Mutations in an antibody Fv directed at a putative pterin-4-alpha-carbinolamine dehydratase

The target was a putative pterin-4-alpha-carbinolamine dehydratase from Bacteroidota: MKPVLTDSELHLAIPTLKAWKIENDHLVKHFRFDDFSEAFAFMSRVALLSEKLNHHAHWLAVYNKVSLSLQTHEAGGITEKDLEFARMVDDFAD

The starting Fv, numbered sequentially along each chain, was: VH: QVQLVESGAEVKKPGSSVKVSCKASGGTSDISLISWVRQAPGRGLEWMGRFDTDTDEANYAQNFPGRVTITADKSTSTVYMELRSLTSDDTAVYYCARLFLWYFLGLWGQGTMVTVSS VL: AIRMTQSPSTLSASVGDRVTITCRASQTISYLIAWYQQKPGKAPKLLIYDVKLLYSGVPSRFSGSGSGTEFTLTISSLQPDDFATYYCQQSDYGDIFTFGQGTRLEIK

All structures were computed, and every effect on binding is a prediction rather than a measurement.

Step 1 changed VH Asp52 to Glu, VH Trp102 to Ile and VH Gly106 to Arg. The aspartate had formed a salt bridge with target Arg32, and the glycine had grazed target Glu23. The tryptophan, in CDR-H3, had rested against target His30, Phe31, Arg32 and Lys65, with backbone-mediated hydrogen bonds to His30, Phe31 and Val66. Predicted affinity decreased sharply, and no reliable pose emerged. Isoleucine lacks the indole's breadth and hydrogen-bond donor, which may have contributed.

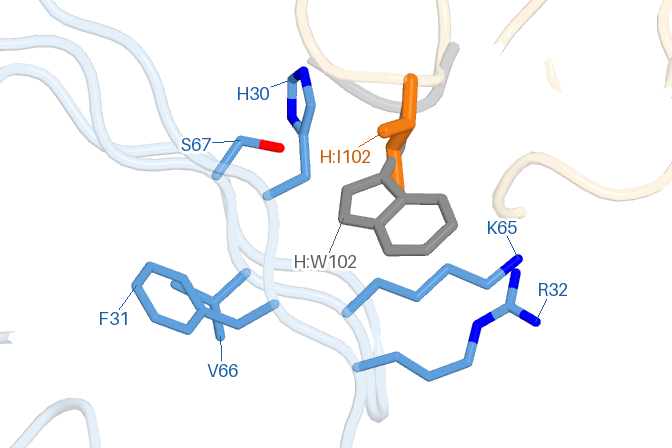
VH Trp102 to Ile near target His30, Phe31 and Lys65, with the old side chain gray, the new one orange and target residues blue. Only one of the repeated predictions is pictured each time, with dashes for its possible hydrogen bonds; the text goes by what most predictions agree on, which may be fewer bonds.

Step 2, again on the starting design, changed VH Thr55 to Phe, VH Tyr103 to Phe and VL Gly94 to Ile. The threonine and glycine had brushed target Arg32 and Lys65, respectively, while the tyrosine had covered target Leu60 and Val62. The variant came out ahead in the prediction and became the running best. VH Phe55 lay against target Arg32, VH Phe103 additionally reached target Lys65, and VL Tyr93 met target Tyr63; VL Ile94 had no lasting contact. Aromatic packing against long, basic side chains may explain the gain.

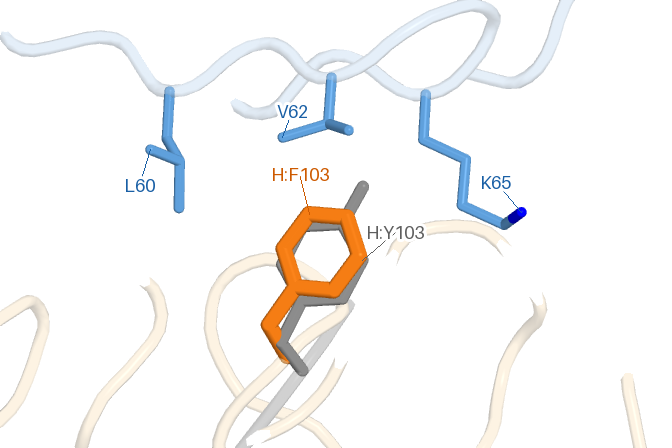
VH Tyr103 to Phe near target Leu60, Val62 and Lys65.

Step 3 altered CDR-H3, changing VH Phe100 to Ala, VH Gly106 to Ile and VH Leu107 to Asn. The phenylalanine had packed against target Glu23 and Asn24, and the others had skimmed Glu23. The predicted loss was large, and the Fv could not be placed with confidence. Removing the ring or distorting the loop could have been responsible.

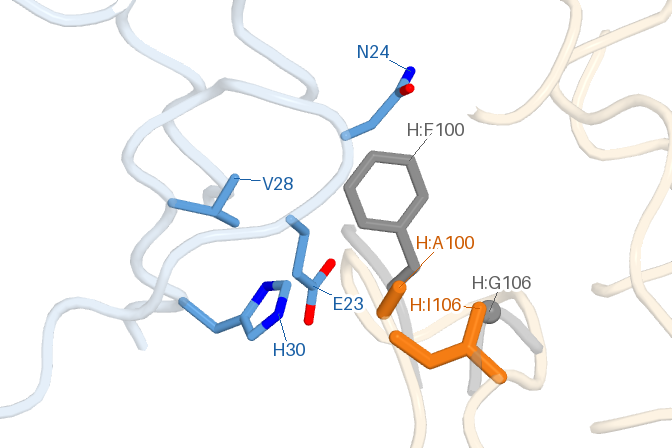
VH Phe100 to Ala and VH Gly106 to Ile near target Glu23 and Asn24.

Step 4 changed VH Phe55 to Asp, VH Trp102 to Leu and VL Asp95 to Glu. These residues had engaged, in order, target Arg32, the patch around target His30 and, through a salt bridge, target Lys65. The variant came out far behind in the prediction. VH Asp55 formed a salt bridge with target Arg32, but VH Leu102 and VL Glu95 made only marginal contact, and VH Leu101 lost its backbone hydrogen bond to target His30. The new charge pair apparently could not offset a loosened center.

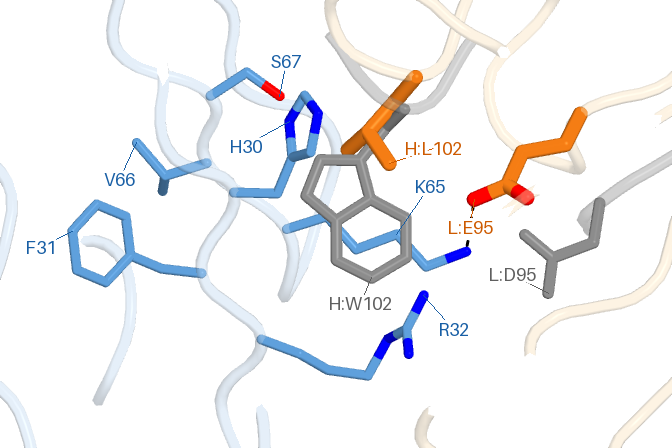
VH Trp102 to Leu and VL Asp95 to Glu near target His30 and Lys65.

Step 5 changed VL Leu32 to His, VL Tyr49 to Leu and VL Asp50 to Arg. The leucine had touched target Leu60 and Val62, the tyrosine had hydrogen-bonded to target Asn24, and the aspartate had grazed Leu60. The combination was expected to reduce affinity greatly and gave no dependable pose. Histidine and arginine may have suited this hydrophobic patch poorly.

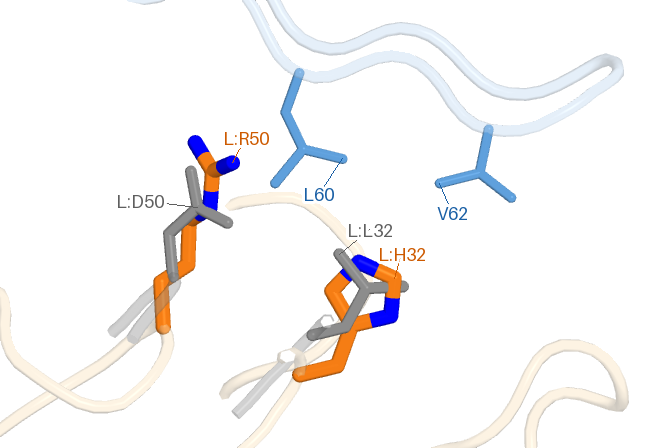
VL Leu32 to His and VL Asp50 to Arg near target Leu60 and Val62.

Step 6 combined VH Ser32 to His, VH Trp102 to Leu and VL Tyr55 to Gln. The serine had lightly touched target Lys21, the tryptophan had spanned the target's His30 and Lys65 strands, and the tyrosine had lain against target Glu23 and Asn24, hydrogen-bonding to Glu23. A large predicted loss followed, with the binding mode unresolved. Losing both aromatic surfaces was a plausible cause.

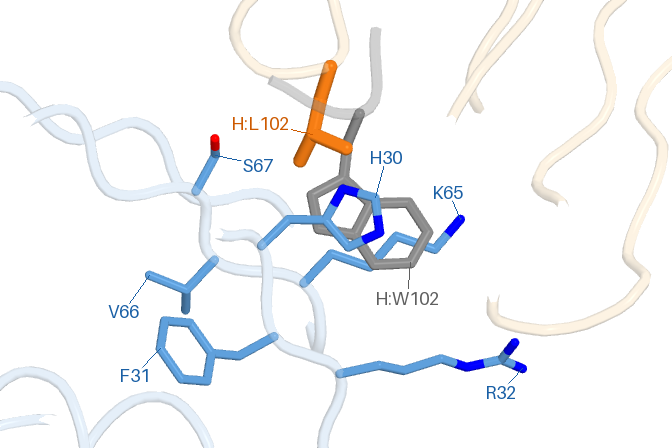
VH Trp102 to Leu near target His30, Phe31 and Lys65.

Step 7 changed VH Asp30 to Arg, VH Phe55 to Trp and VH Trp102 to Tyr. The aspartate had formed a salt bridge with target Lys21, and both original rings had contacted target Arg32. Predicted affinity decreased steeply, and no trustworthy complex was obtained. Repulsion between the new arginine and target Lys21 may have compounded the changes in ring size.

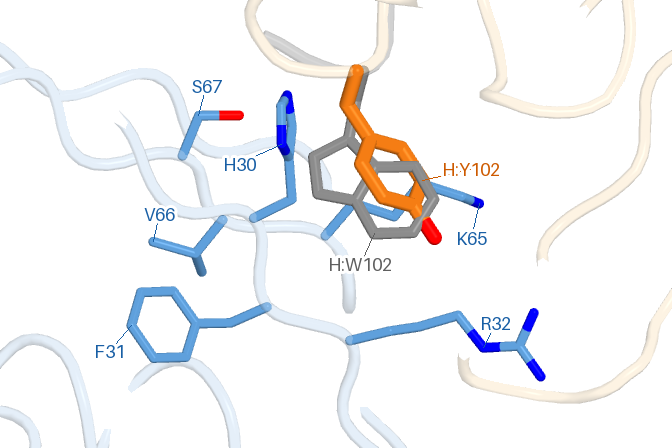
VH Trp102 to Tyr, overlaid on the earlier design's pose, near target His30, Phe31 and Lys65.

Step 8 changed VH Asp52 to Pro and VH Trp102 to Arg, replacing residues that had held target Arg32 by a salt bridge and by packing, respectively. The variant fell far behind in the prediction and had no convincing pose. Removing an acid and adding a base probably worked poorly beside target Arg32 and Lys65.

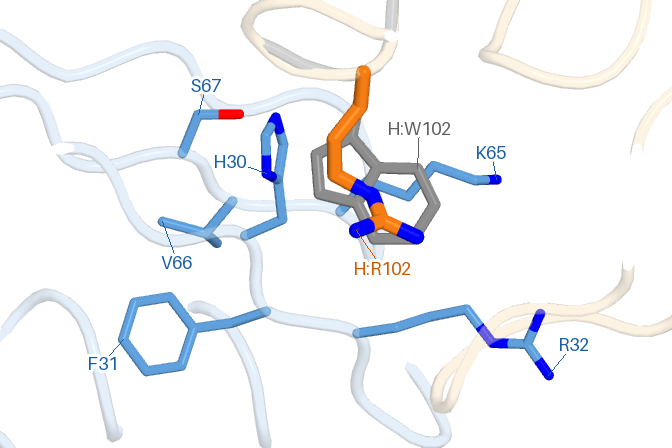
VH Trp102 to Arg, overlaid on the earlier design's pose, near target His30, Arg32 and Lys65.

Step 9 changed VH Ser32 to Tyr and VL Asp50 to Phe, where the old residues had only brushed target Lys21 and Leu60, respectively. The result was a large predicted loss. The tyrosine packed against target Lys21 and His30, and the phenylalanine against target Leu60. However, VH Asp30 lost its packing with Lys21, as did VH Phe104 and VL Leu32 with Leu60, suggesting that the rings displaced their neighbors.

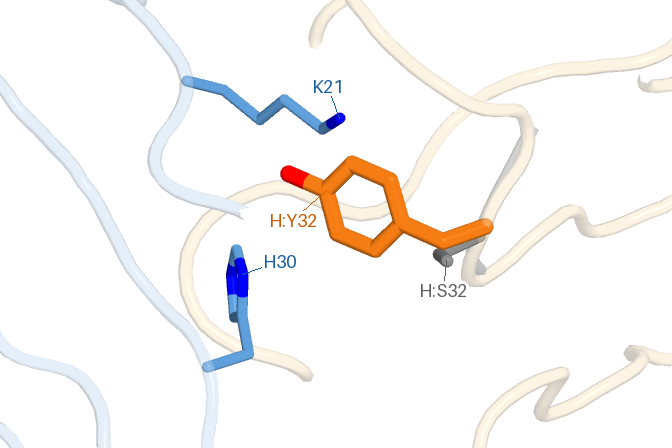
VH Ser32 to Tyr near target Lys21 and His30.

Step 10 changed VH Arg98 to Tyr, VH Phe100 to Gly and VL Ser56 to Glu. The arginine had formed a salt bridge with target Glu23, the phenylalanine had covered target Glu23 and Asn24, and the serine had hydrogen-bonded to target Asn24 and Asp25. These mutations were expected to reduce affinity severely, and the pose was uncertain. Lost packing and a more negative surface facing an acidic region were likely reasons.

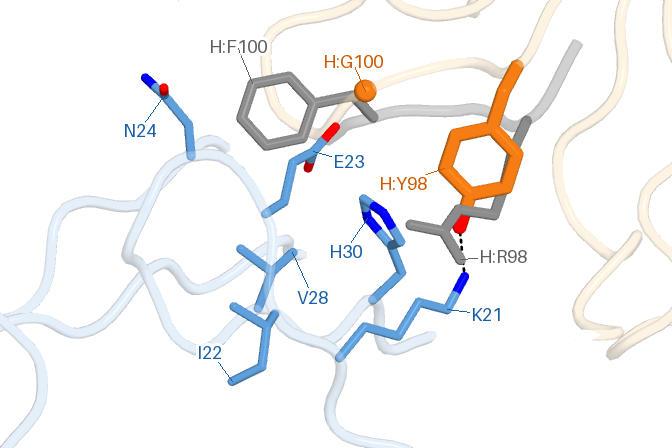
VH Arg98 to Tyr and VH Phe100 to Gly near target Lys21, Glu23 and Asn24.

Step 11 changed VL Tyr49 to Val in the framework and VL Asp50 to Glu in CDR-L2. The tyrosine had hydrogen-bonded to target Asn24, and the aspartate had scarcely reached target Leu60. Predicted affinity increased, making this the running best. VL Glu50 hydrogen-bonded to target His58 and packed against Leu60, whereas VL Val49 had no stable contact and VL Ser56 lost its bond to target Asp25. The longer acid's reach may have outweighed the losses, although neither mutation was tested alone.

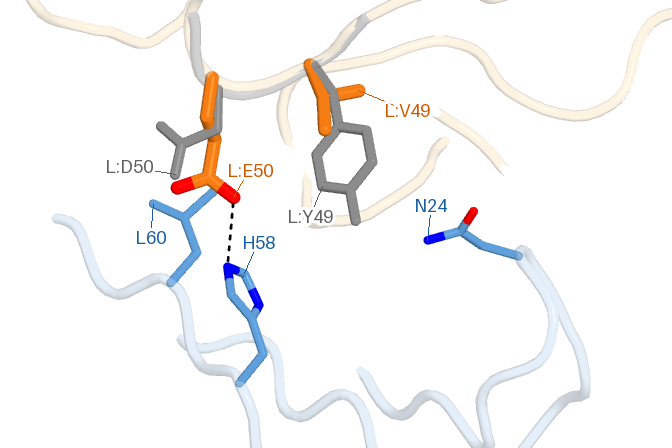
VL Asp50 to Glu and VL Tyr49 to Val near target Asn24, His58 and Leu60.

Step 12 changed VH Ser29 to Asp, VH Ser32 to Tyr and VH Trp102 to Tyr. The first serine had grazed target Lys21, the second had hydrogen-bonded to it, and the tryptophan had bonded to the backbone of target Phe31 and Val66. The variant came out behind in the prediction. VH Asp29 made no steady contact, and VH Tyr32 met target Lys21 and His30. VH Tyr102 kept much of the packing and the Phe31 bond but lost the bonds to target His30 and Val66, suggesting only a partial substitute for tryptophan.

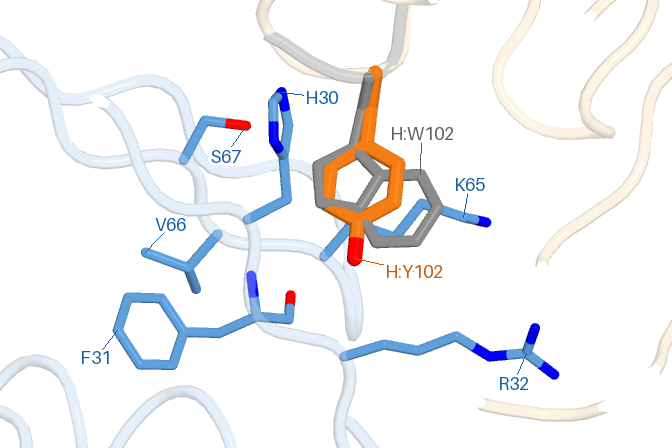
VH Trp102 to Tyr near target His30, Phe31, Lys65 and Val66.

Step 13 changed VH Leu33 to Val, VL Tyr55 to Asp and VL Asp95 to Glu. The leucine had touched target His30, the tyrosine target Glu23 and Asn24, and the aspartate target Lys65. Predicted affinity decreased greatly. VL Glu95 kept the salt bridge, but VH Val33 lost contact, VL Asp55 only hydrogen-bonded to target Asn24, and VH Asp52 lost its salt bridge with target Arg32. The shorter side chains probably left gaps.

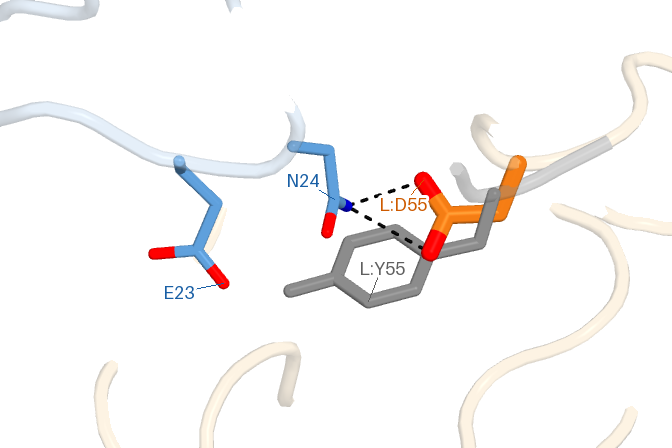
VL Tyr55 to Asp near target Glu23 and Asn24.

Step 14 changed VH Phe55 to Asp, VH Leu107 to Val and VL Tyr55 to Glu. The phenylalanine had rested on target Arg32, while the leucine had skimmed target Glu23 and the tyrosine had hydrogen-bonded to it. The predicted loss was large. VH Asp55 paired with target Arg32, VH Val107 had no persistent contact, and VL Glu55 engaged target Asn24 but not Glu23. As in step 13, an acid beside target Glu23 may have been repelled.

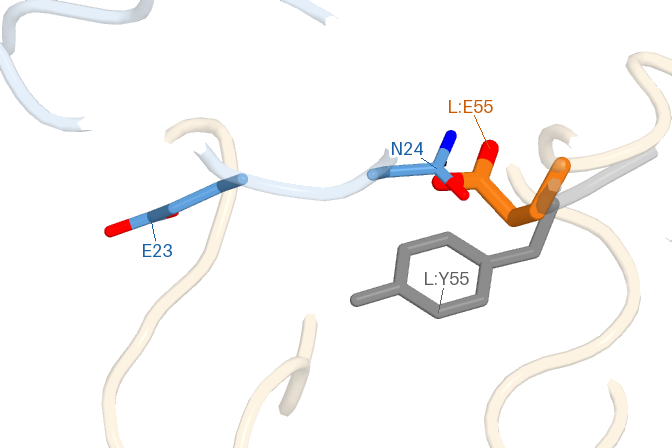
VL Tyr55 to Glu near target Glu23 and Asn24.

Step 15 changed VH Ser29 to Arg, VH Leu101 to Pro and VH Phe103 to Asn. The serine had brushed target Lys21, the leucine had made a backbone hydrogen bond to target His30, and the phenylalanine had covered target Leu60, Val62 and Lys65. The variant came out far behind in the prediction, without a credible pose. Proline lacks a backbone NH and asparagine offers little hydrophobic surface, either of which could have mattered.

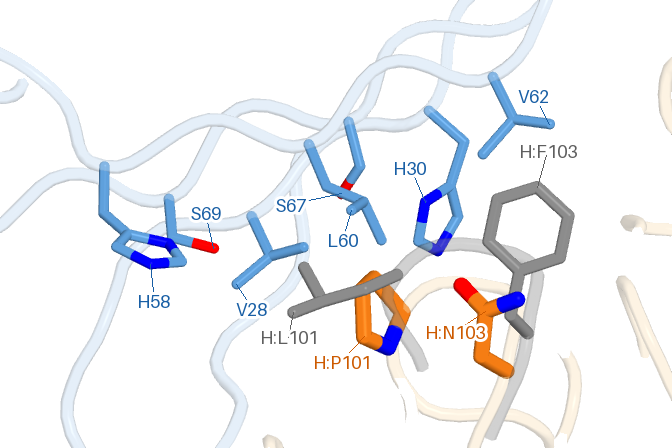
VH Leu101 to Pro and VH Phe103 to Asn near target His30, Leu60 and Val62.

The best design overall came from step 11. It carried VH Thr55 to Phe, VH Tyr103 to Phe, VL Tyr49 to Val, VL Asp50 to Glu and VL Gly94 to Ile, with a confidently modeled interface and a predicted gain over the start.

Its sequence was: VH: QVQLVESGAEVKKPGSSVKVSCKASGGTSDISLISWVRQAPGRGLEWMGRFDTDFDEANYAQNFPGRVTITADKSTSTVYMELRSLTSDDTAVYYCARLFLWFFLGLWGQGTMVTVSS VL: AIRMTQSPSTLSASVGDRVTITCRASQTISYLIAWYQQKPGKAPKLLIVEVKLLYSGVPSRFSGSGSGTEFTLTISSLQPDDFATYYCQQSDYIDIFTFGQGTRLEIK

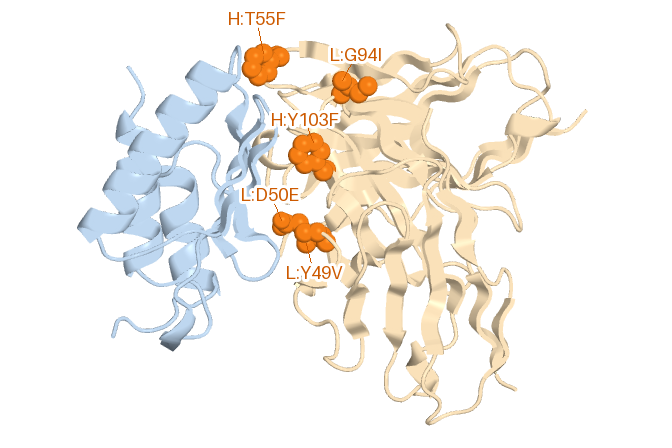
The final complex, with the target pale blue, the binder pale orange and side chains that differ from the start as orange spheres.

Because mutations always came in groups, preferences at single positions remained inferences. The predictions favored a hydrophobic CDR-H3 across the target's strands: VH Phe100 on target Glu23 and Asn24, VH Leu101 and VH Trp102 at target His30, and VH Phe103 on target Leu60 and Val62. Around it they favored rings at VH 55 and VL 55, a glutamate at VL 50 reaching target His58, and complementary charges, with VH Asp52, VH Arg98 and VL Asp95 facing target Arg32, Glu23 and Lys65, respectively. They disfavored combinations that replaced VH Trp102, shrank VH Phe100, put a bulky ring at VH 32, or exchanged the ring at VH 55 or VL 55 for an acid.